# Mutations in a minibinder against a Geobacter rubrerythrin-domain protein

The target is a rubrerythrin diiron-binding domain-containing protein from Geobacter.

Target sequence: MARMSVDMMTVLHKCAEIELKSMELYDLYADCFTHDLDVARMWRRAAREEEDHANQFRLALKMRDGVIREVNLDPCRVEYILKELQFAIDRVKLSCPTLEEAFHSAIKLEEDLSGMHVQYVVDFEDEMCRKFFNALMMDDKIHVSRLREAYDRQTKTRDR

Starting binder sequence: SVERRLRQIRRVAERNPDSANLQMRYTARSDFVAAARAGVYFDGFDADQEALLALFLRGLVRSVRRAAGESEDDD

Here is the predicted structure of the unmutated complex.
Amino acid sequence: MARMSVDMMTVLHKCAEIELKSMELYDLYADCFTHDLDVARMWRRAAREEEDHANQFRLALKMRDGVIREVNLDPCRVEYILKELQFAIDRVKLSCPTLEEAFHSAIKLEEDLSGMHVQYVVDFEDEMCRKFFNALMMDDKIHVSRLREAYDRQTKTRDR
Amino acid sequence: SVERRLRQIRRVAERNPDSANLQMRYTARSDFVAAARAGVYFDGFDADQEALLALFLRGLVRSVRRAAGESEDDD
Repeated sequence: MARMSVDMMTVLHKCAEIELKSMELYDLYADCFTHDLDVARMWRRAAREEEDHANQFRLALKMRDGVIREVNLDPCRVEYILKELQFAIDRVKLSCPTLEEAFHSAIKLEEDLSGMHVQYVVDFEDEMCRKFFNALMMDDKIHVSRLREAYDRQTKTRDR
Repeated sequence: SVERRLRQIRRVAERNPDSANLQMRYTARSDFVAAARAGVYFDGFDADQEALLALFLRGLVRSVRRAAGESEDDD
């Protein structure tokens, strides 16, 4: 029976932290744009999606020995992303970005997070588990496109 | 609760009987929950694990509603 190593647990905890910091960043963006209900709602929705991703890692961490075969993620990449996220959070707390700045930052973050969701990071022993966790991630491959489309829609409305 | 979230997912699938994708999404979640309660995936199924699974399923409700073109807000 495969045991979850300390290293595997550490990476999964940090993946959950990455998703929670992404949620915090997007909620901060929503706070910055409360004067525009459609924009604020868009950022709140994005934050809820990151919360959902964090809950995937938290659930995986609770699973019994033998369910997770291995975790495939470079710890250095994880630390780099955590540092970039914290820097972005700290910056927004000092000064709200323009809408253009927020979208460019979010698009870059989503590109950096590509392939860092539970279905790619965690190698599960059985198919039922893989199918269960894959369900949320069916939208991930278009996540960057959704942000870019939202940016185009919002900036075109405002750039008259 | 887990049961409430499964019902929400089931209702979306029932409203879209021609969508094999939505039917499969419900079945996969229902099957996983049954296995989890039987002790396949967790050492026991305590209140903390049930609460976390309900949070996970809440995200799946939003995802399934989005895929069906419905409002993602809870009823």

All structures and changes in binding here come from computation rather than measurement.

## Gln49Ile

Is the Gln49Ile mutant predicted to be a poorer binder than the starting design?

Prediction: No, a better one. On the binder's third helix, Gln49 only grazes target Lys62, while isoleucine lightly touches target Leu59 too. A nonpolar side chain may suit this edge of a hydrophobic patch. Contacts also shift elsewhere, with binder Arg25 and Arg29 gaining salt bridges to target Asp139, so the cause is uncertain. This mutant becomes the running best.

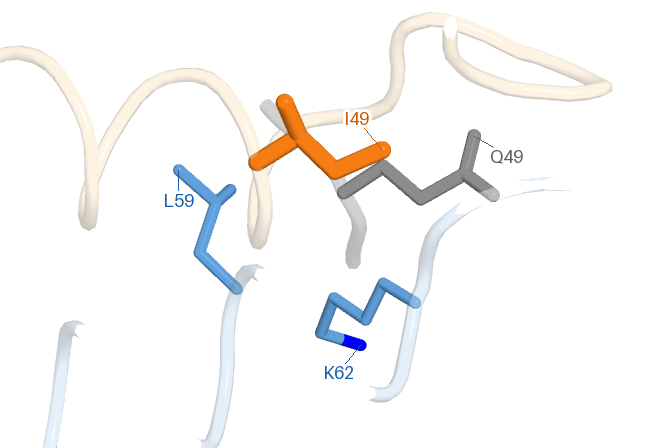
Gln49Ile, with the old side chain in gray, the new one in orange, and target Leu59 and Lys62 in blue. These views use one predicted model apiece and draw its polar contacts as dashes; some don't hold up in repeat predictions, and the text doesn't count them.

## Glu72Asp

Could you tell me whether Glu72Asp is expected to improve or spoil binding?

Prediction: It seems to do neither. Glu72, in the binder's tail, forms a salt bridge with target Arg45. The shorter aspartate holds no lasting contact, which suggests that the bridge adds little. Glu72 stays.

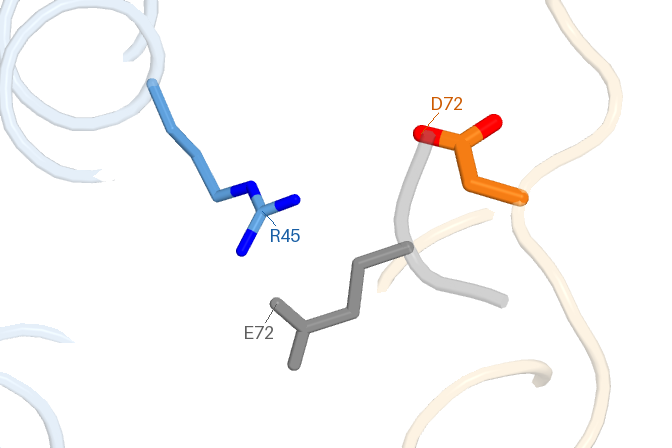
Glu72Asp beside target Arg45.

## Asp43Leu

Put plainly, does Asp43Leu help or harm predicted binding?

Prediction: It harms it greatly. The binder's loop residue Asp43 forms a salt bridge with target Arg64, which uncharged leucine cannot do. That loss is a plausible cause, but the mutant cannot be placed reliably on the target, so its contacts are unknown. Asp43 stays.

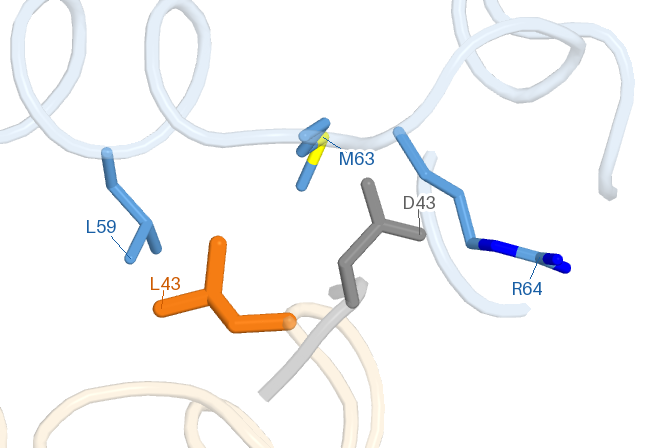
Asp43Leu laid onto the earlier design's pose, with target Leu59, Met63 and Arg64.

## Phe32Leu

Will Phe32Leu let the modelled binder engage the target more strongly?

Prediction: No, less strongly. From the binder's second helix, Phe32 rests against target Leu59, Met63, Cys129 and Phe132. Leucine keeps only Phe132 of these and picks up target Met128. The broad aromatic ring probably spans this hydrophobic surface better, and it is retained.

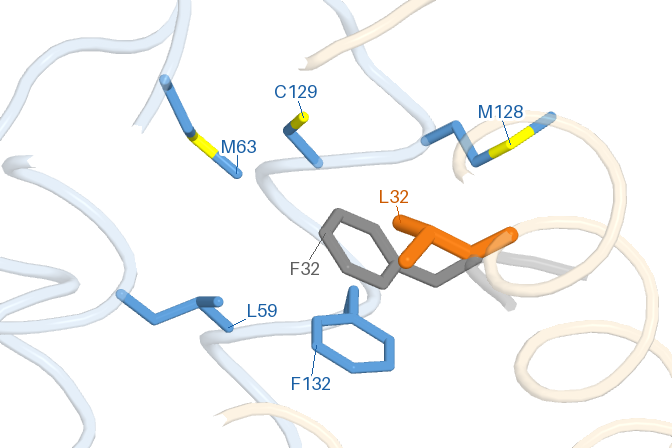
Phe32Leu among target Leu59, Met63, Met128, Cys129 and Phe132.

## Tyr41Arg

In which direction is Tyr41Arg predicted to shift affinity?

Prediction: Downward, and steeply. The binder's loop residue Tyr41 lies against target Val67, Asp126 and Cys129, hydrogen-bonds to Asp126, and pairs backbone to backbone with target Arg64. The arginine mutant has no dependable modelled position. A flexible, charged chain presumably cannot replace a ring that combines flat packing with a polar tip. Tyr41 stays.

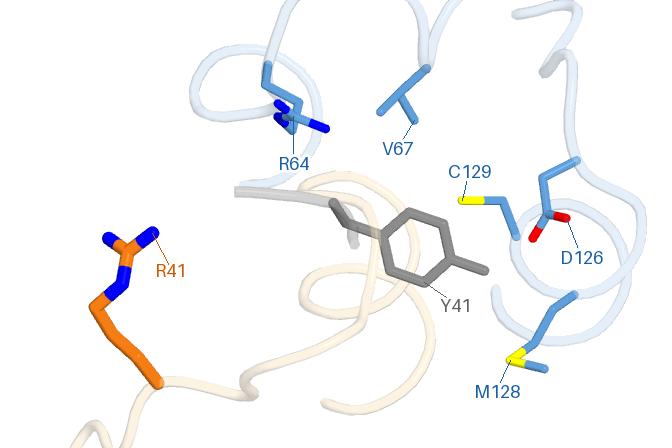
Tyr41Arg laid onto the earlier design's pose, with target Arg64, Val67, Asp126 and Cys129.

## Phe56Val

Is the Phe56Val mutant expected to bind more poorly than the running best?

Prediction: No, it binds better. On the binder's third helix, Phe56 meets target Asn55, Gln56, Leu59 and Leu136. Valine exchanges Leu136 for target Phe132, which binder Leu57 and Leu60 now also reach, while binder Leu55 meets target Asn55. The smaller side chain may let the helix settle more snugly. The mutation joins Gln49Ile in the running best.

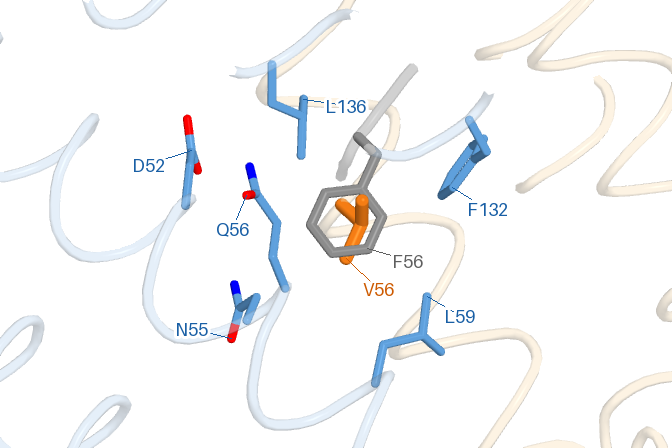
Phe56Val among target Asn55, Gln56, Leu59, Phe132 and Leu136.

## Asp43Trp

Would you let me know whether Asp43Trp tends to improve or spoil computed binding?

Prediction: It tends to spoil it. Tryptophan in the binder's loop leans on target Lys62 and Met63 but gives up aspartate's salt bridge to target Arg64. Together with the leucine mutant, this suggests that the charge pair is worth more than added hydrophobic surface. Asp43 is kept.

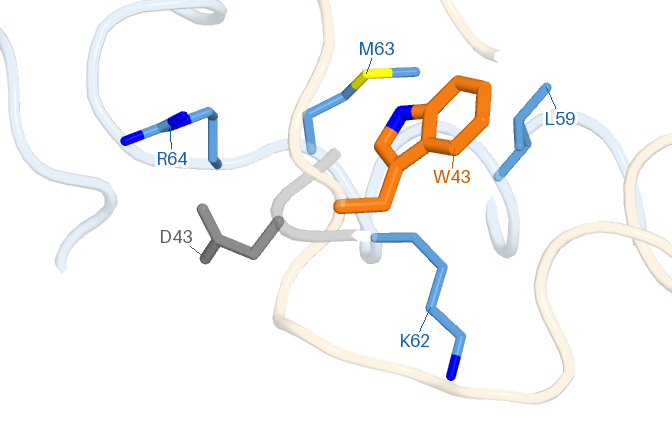
Asp43Trp near target Leu59, Lys62, Met63 and Arg64.

## Met24Glu

In plain terms, is Met24Glu predicted to help or harm binding?

Prediction: Neither, really. At this position on the binder's second helix, neither methionine nor glutamate touches the target consistently, so the new charge apparently has no partner. Met24 stays.

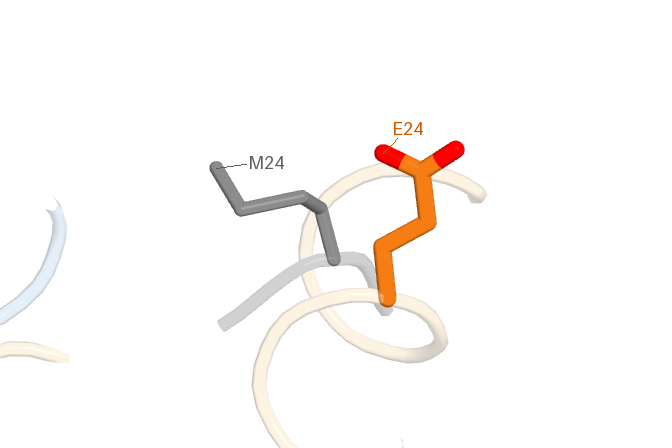
Met24Glu, with no target residue close enough to be drawn.

## Phe32Asn

Will Phe32Asn give the binder a stronger predicted hold on the target?

Prediction: No, a weaker one. Asparagine still touches target Phe132 but loses the ring's contacts with target Met63 and Cys129. Nearby, binder Ala28 and Asp31 lose target Lys131 and Met128, respectively. Since nonpolar leucine also fell short, size and shape probably matter beyond hydrophobicity alone. Phe32 is kept.

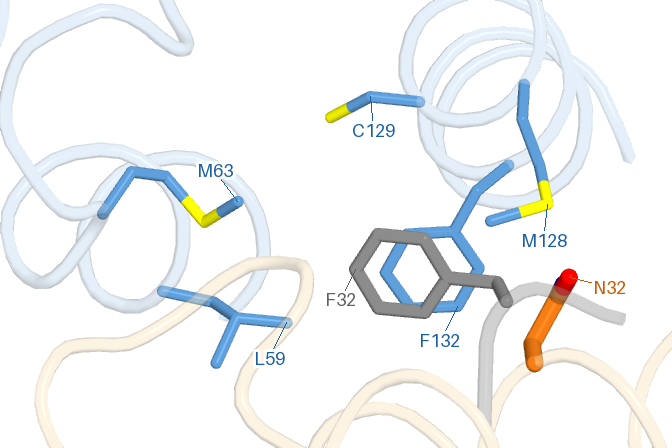
Phe32Asn among target Leu59, Met63, Met128, Cys129 and Phe132.

## Leu55Tyr

Which way is Leu55Tyr expected to move affinity?

Prediction: Neither way; affinity is likely unchanged. Leu55, on the binder's third helix, rests on target Asn55, whereas tyrosine only brushes target Asp52 and Asn55. The larger ring seems to find little to grip on this polar rim. Leu55 stays.

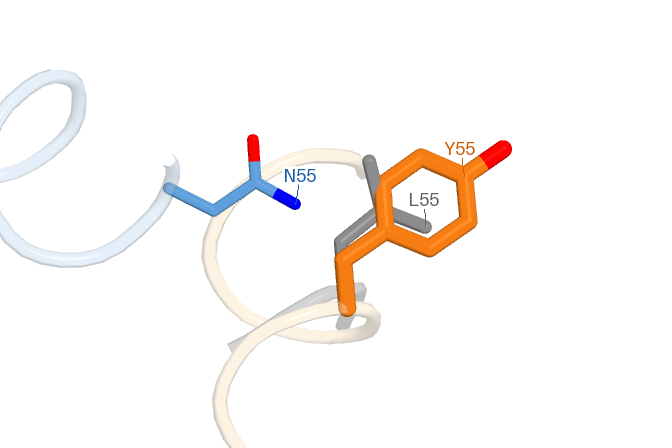
Leu55Tyr beside target Asn55.

## Val56Tyr

Is the Val56Tyr mutant computed to be a poorer binder than the running best?

Prediction: Yes, a poorer binder. Tyrosine reaches target Phe133 and hydrogen-bonds to the backbone of target Phe132, but loses valine's contact with target Asn55. Binder Leu52 also loses Asn55, and binder Leu60 loses Phe132. As with phenylalanine, a bulky ring may disturb how the surrounding helix sits. Val56 stays.

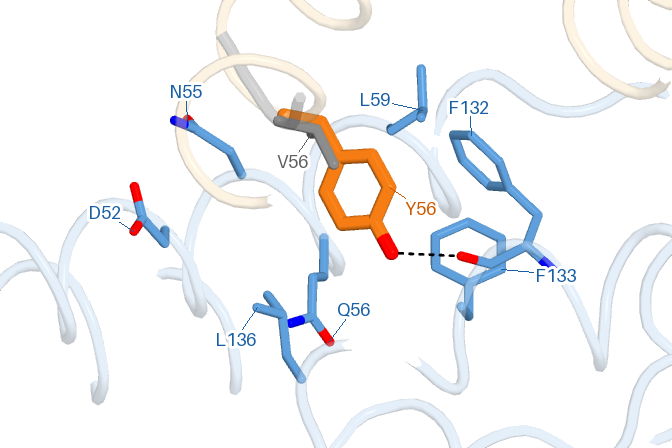
Val56Tyr among target Asn55, Gln56, Leu59, Phe132 and Phe133.

## Val40Tyr

Could you say whether Val40Tyr is predicted to improve or spoil binding?

Prediction: It appears to do neither. Both valine and tyrosine at this binder loop position merely skim target Arg64 and Val67, so the extra bulk seems to go unused. Val40 is kept.

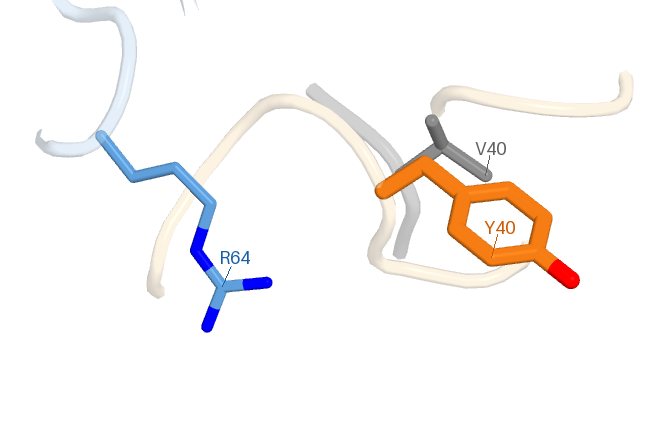
Val40Tyr beside target Arg64.

## Arg29Ala

Simply put, does Arg29Ala help or harm modelled binding?

Prediction: It helps. On the binder's second helix, alanine preserves arginine's contact with target Phe132. Binder Met24 now meets target Met138, and binder Arg25 hydrogen-bonds to the backbone of target Ala135. Arg29 had lost its salt bridge with Phe56Val, and trimming this long side chain may let the helix fit more closely. The mutation enters the running best.

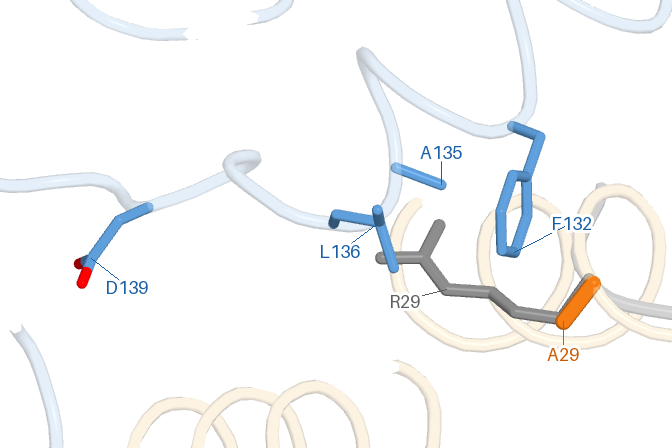
Arg29Ala near target Phe132, Ala135, Leu136 and Asp139.

## Glu72Met

Is Glu72Met expected to let the binder engage the target more strongly?

Prediction: No, about as strongly. Binder Glu72 pairs with target Arg45 but also sits near the like charge of target Glu49. Methionine, which just grazes Arg45, removes both attraction and repulsion. As with aspartate, this tail position seems to matter little. Glu72 stays.

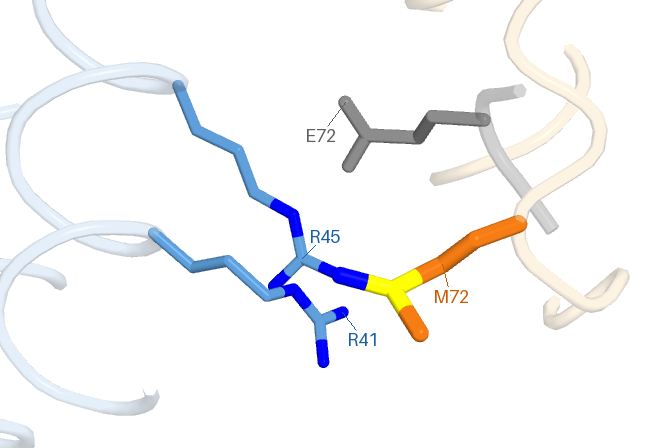
Glu72Met near target Arg41 and Arg45.

## Ser30Ala

In which direction does Ser30Ala shift predicted affinity?

Prediction: Neither direction. On the binder's second helix, neither serine nor alanine makes a persistent contact with the target, so removing the hydroxyl probably changes little at the interface. Ser30 is kept.

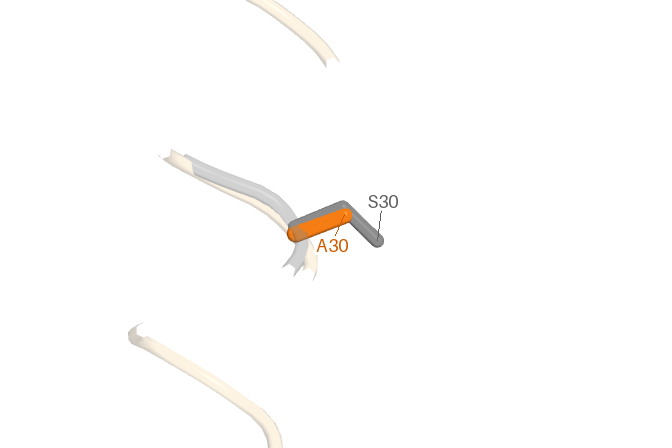
Ser30Ala, with no target residue near enough to be shown.

## Val56Lys

Is the Val56Lys mutant predicted to bind more poorly than the running best?

Prediction: Yes, more poorly. Lysine hydrogen-bonds to target Gln56 and the backbone of target Phe132, but loses valine's contacts with target Asn55 and Leu136. Binder Arg25 also loses its bond to target Ala135. Like the aromatic rings, lysine may be too long here, and partly burying its charge could add a cost. Val56 stays.

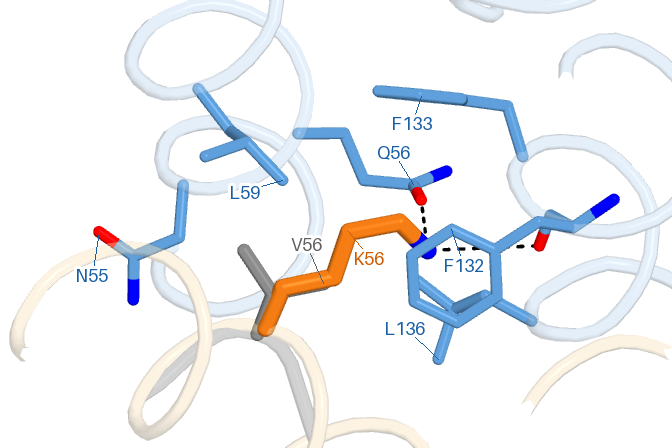
Val56Lys among target Asn55, Gln56, Leu59, Phe132, Phe133 and Leu136.

## Asp31Glu

May I ask whether Asp31Glu is expected to improve or spoil binding?

Prediction: It seems to do neither. Both acids rest against target Met128 from the binder's second helix, so the extra length apparently adds little. Binder Asn21 gains a hydrogen bond to target Asp139 without evident benefit. Asp31 stays.

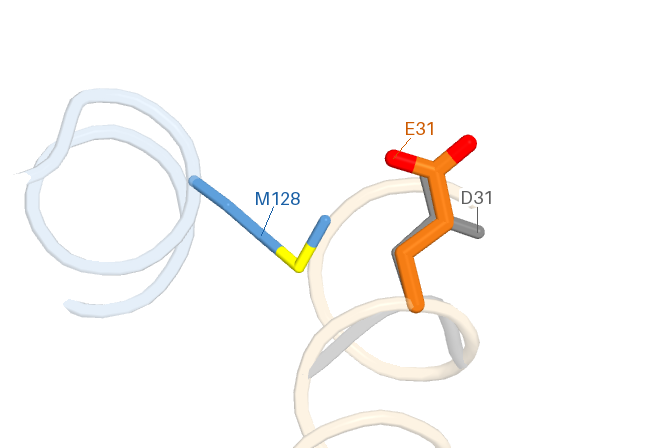
Asp31Glu beside target Met128.

## Gln49Ile, Phe56Val and Arg29Ala together

The best design overall carries these three mutations and is predicted to bind far better than the starting design.

Final binder sequence: SVERRLRQIRRVAERNPDSANLQMRYTAASDFVAAARAGVYFDGFDADIEALLALVLRGLVRSVRRAAGESEDDD

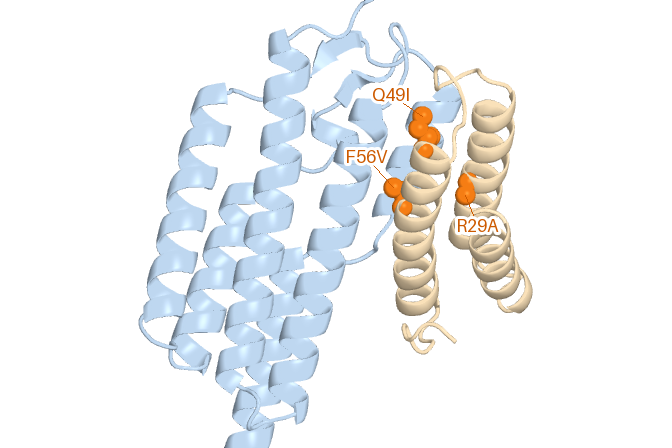
The whole final complex, with the target in pale blue, the binder in pale orange, and the side chains of binder Ala29, Ile49 and Val56 as orange spheres.

The predictions favor a binder that covers the target's hydrophobic surface around Leu59, Met63, Cys129, Phe132 and Leu136. The binder's apparent anchors are an aromatic ring at Phe32, a ring that also hydrogen-bonds at Tyr41, and a negative charge at Asp43 facing target Arg64. Binder Phe42, Leu52, Leu53, Leu57 and Leu60 add packing, and Arg58, Arg62 and Arg66 pair with target acids, though none of these is tested by mutation.

Around the anchors, the predictions favor compact nonpolar side chains on the binder: alanine at 29, isoleucine at 49 and valine at 56. They are indifferent to the mutations tried at 24, 30, 31, 40, 55 and 72. They advise against shrinking Phe32, putting arginine at 41, trading Asp43 for a hydrophobic residue, or placing a long or bulky side chain at 56, even one that gains hydrogen bonds.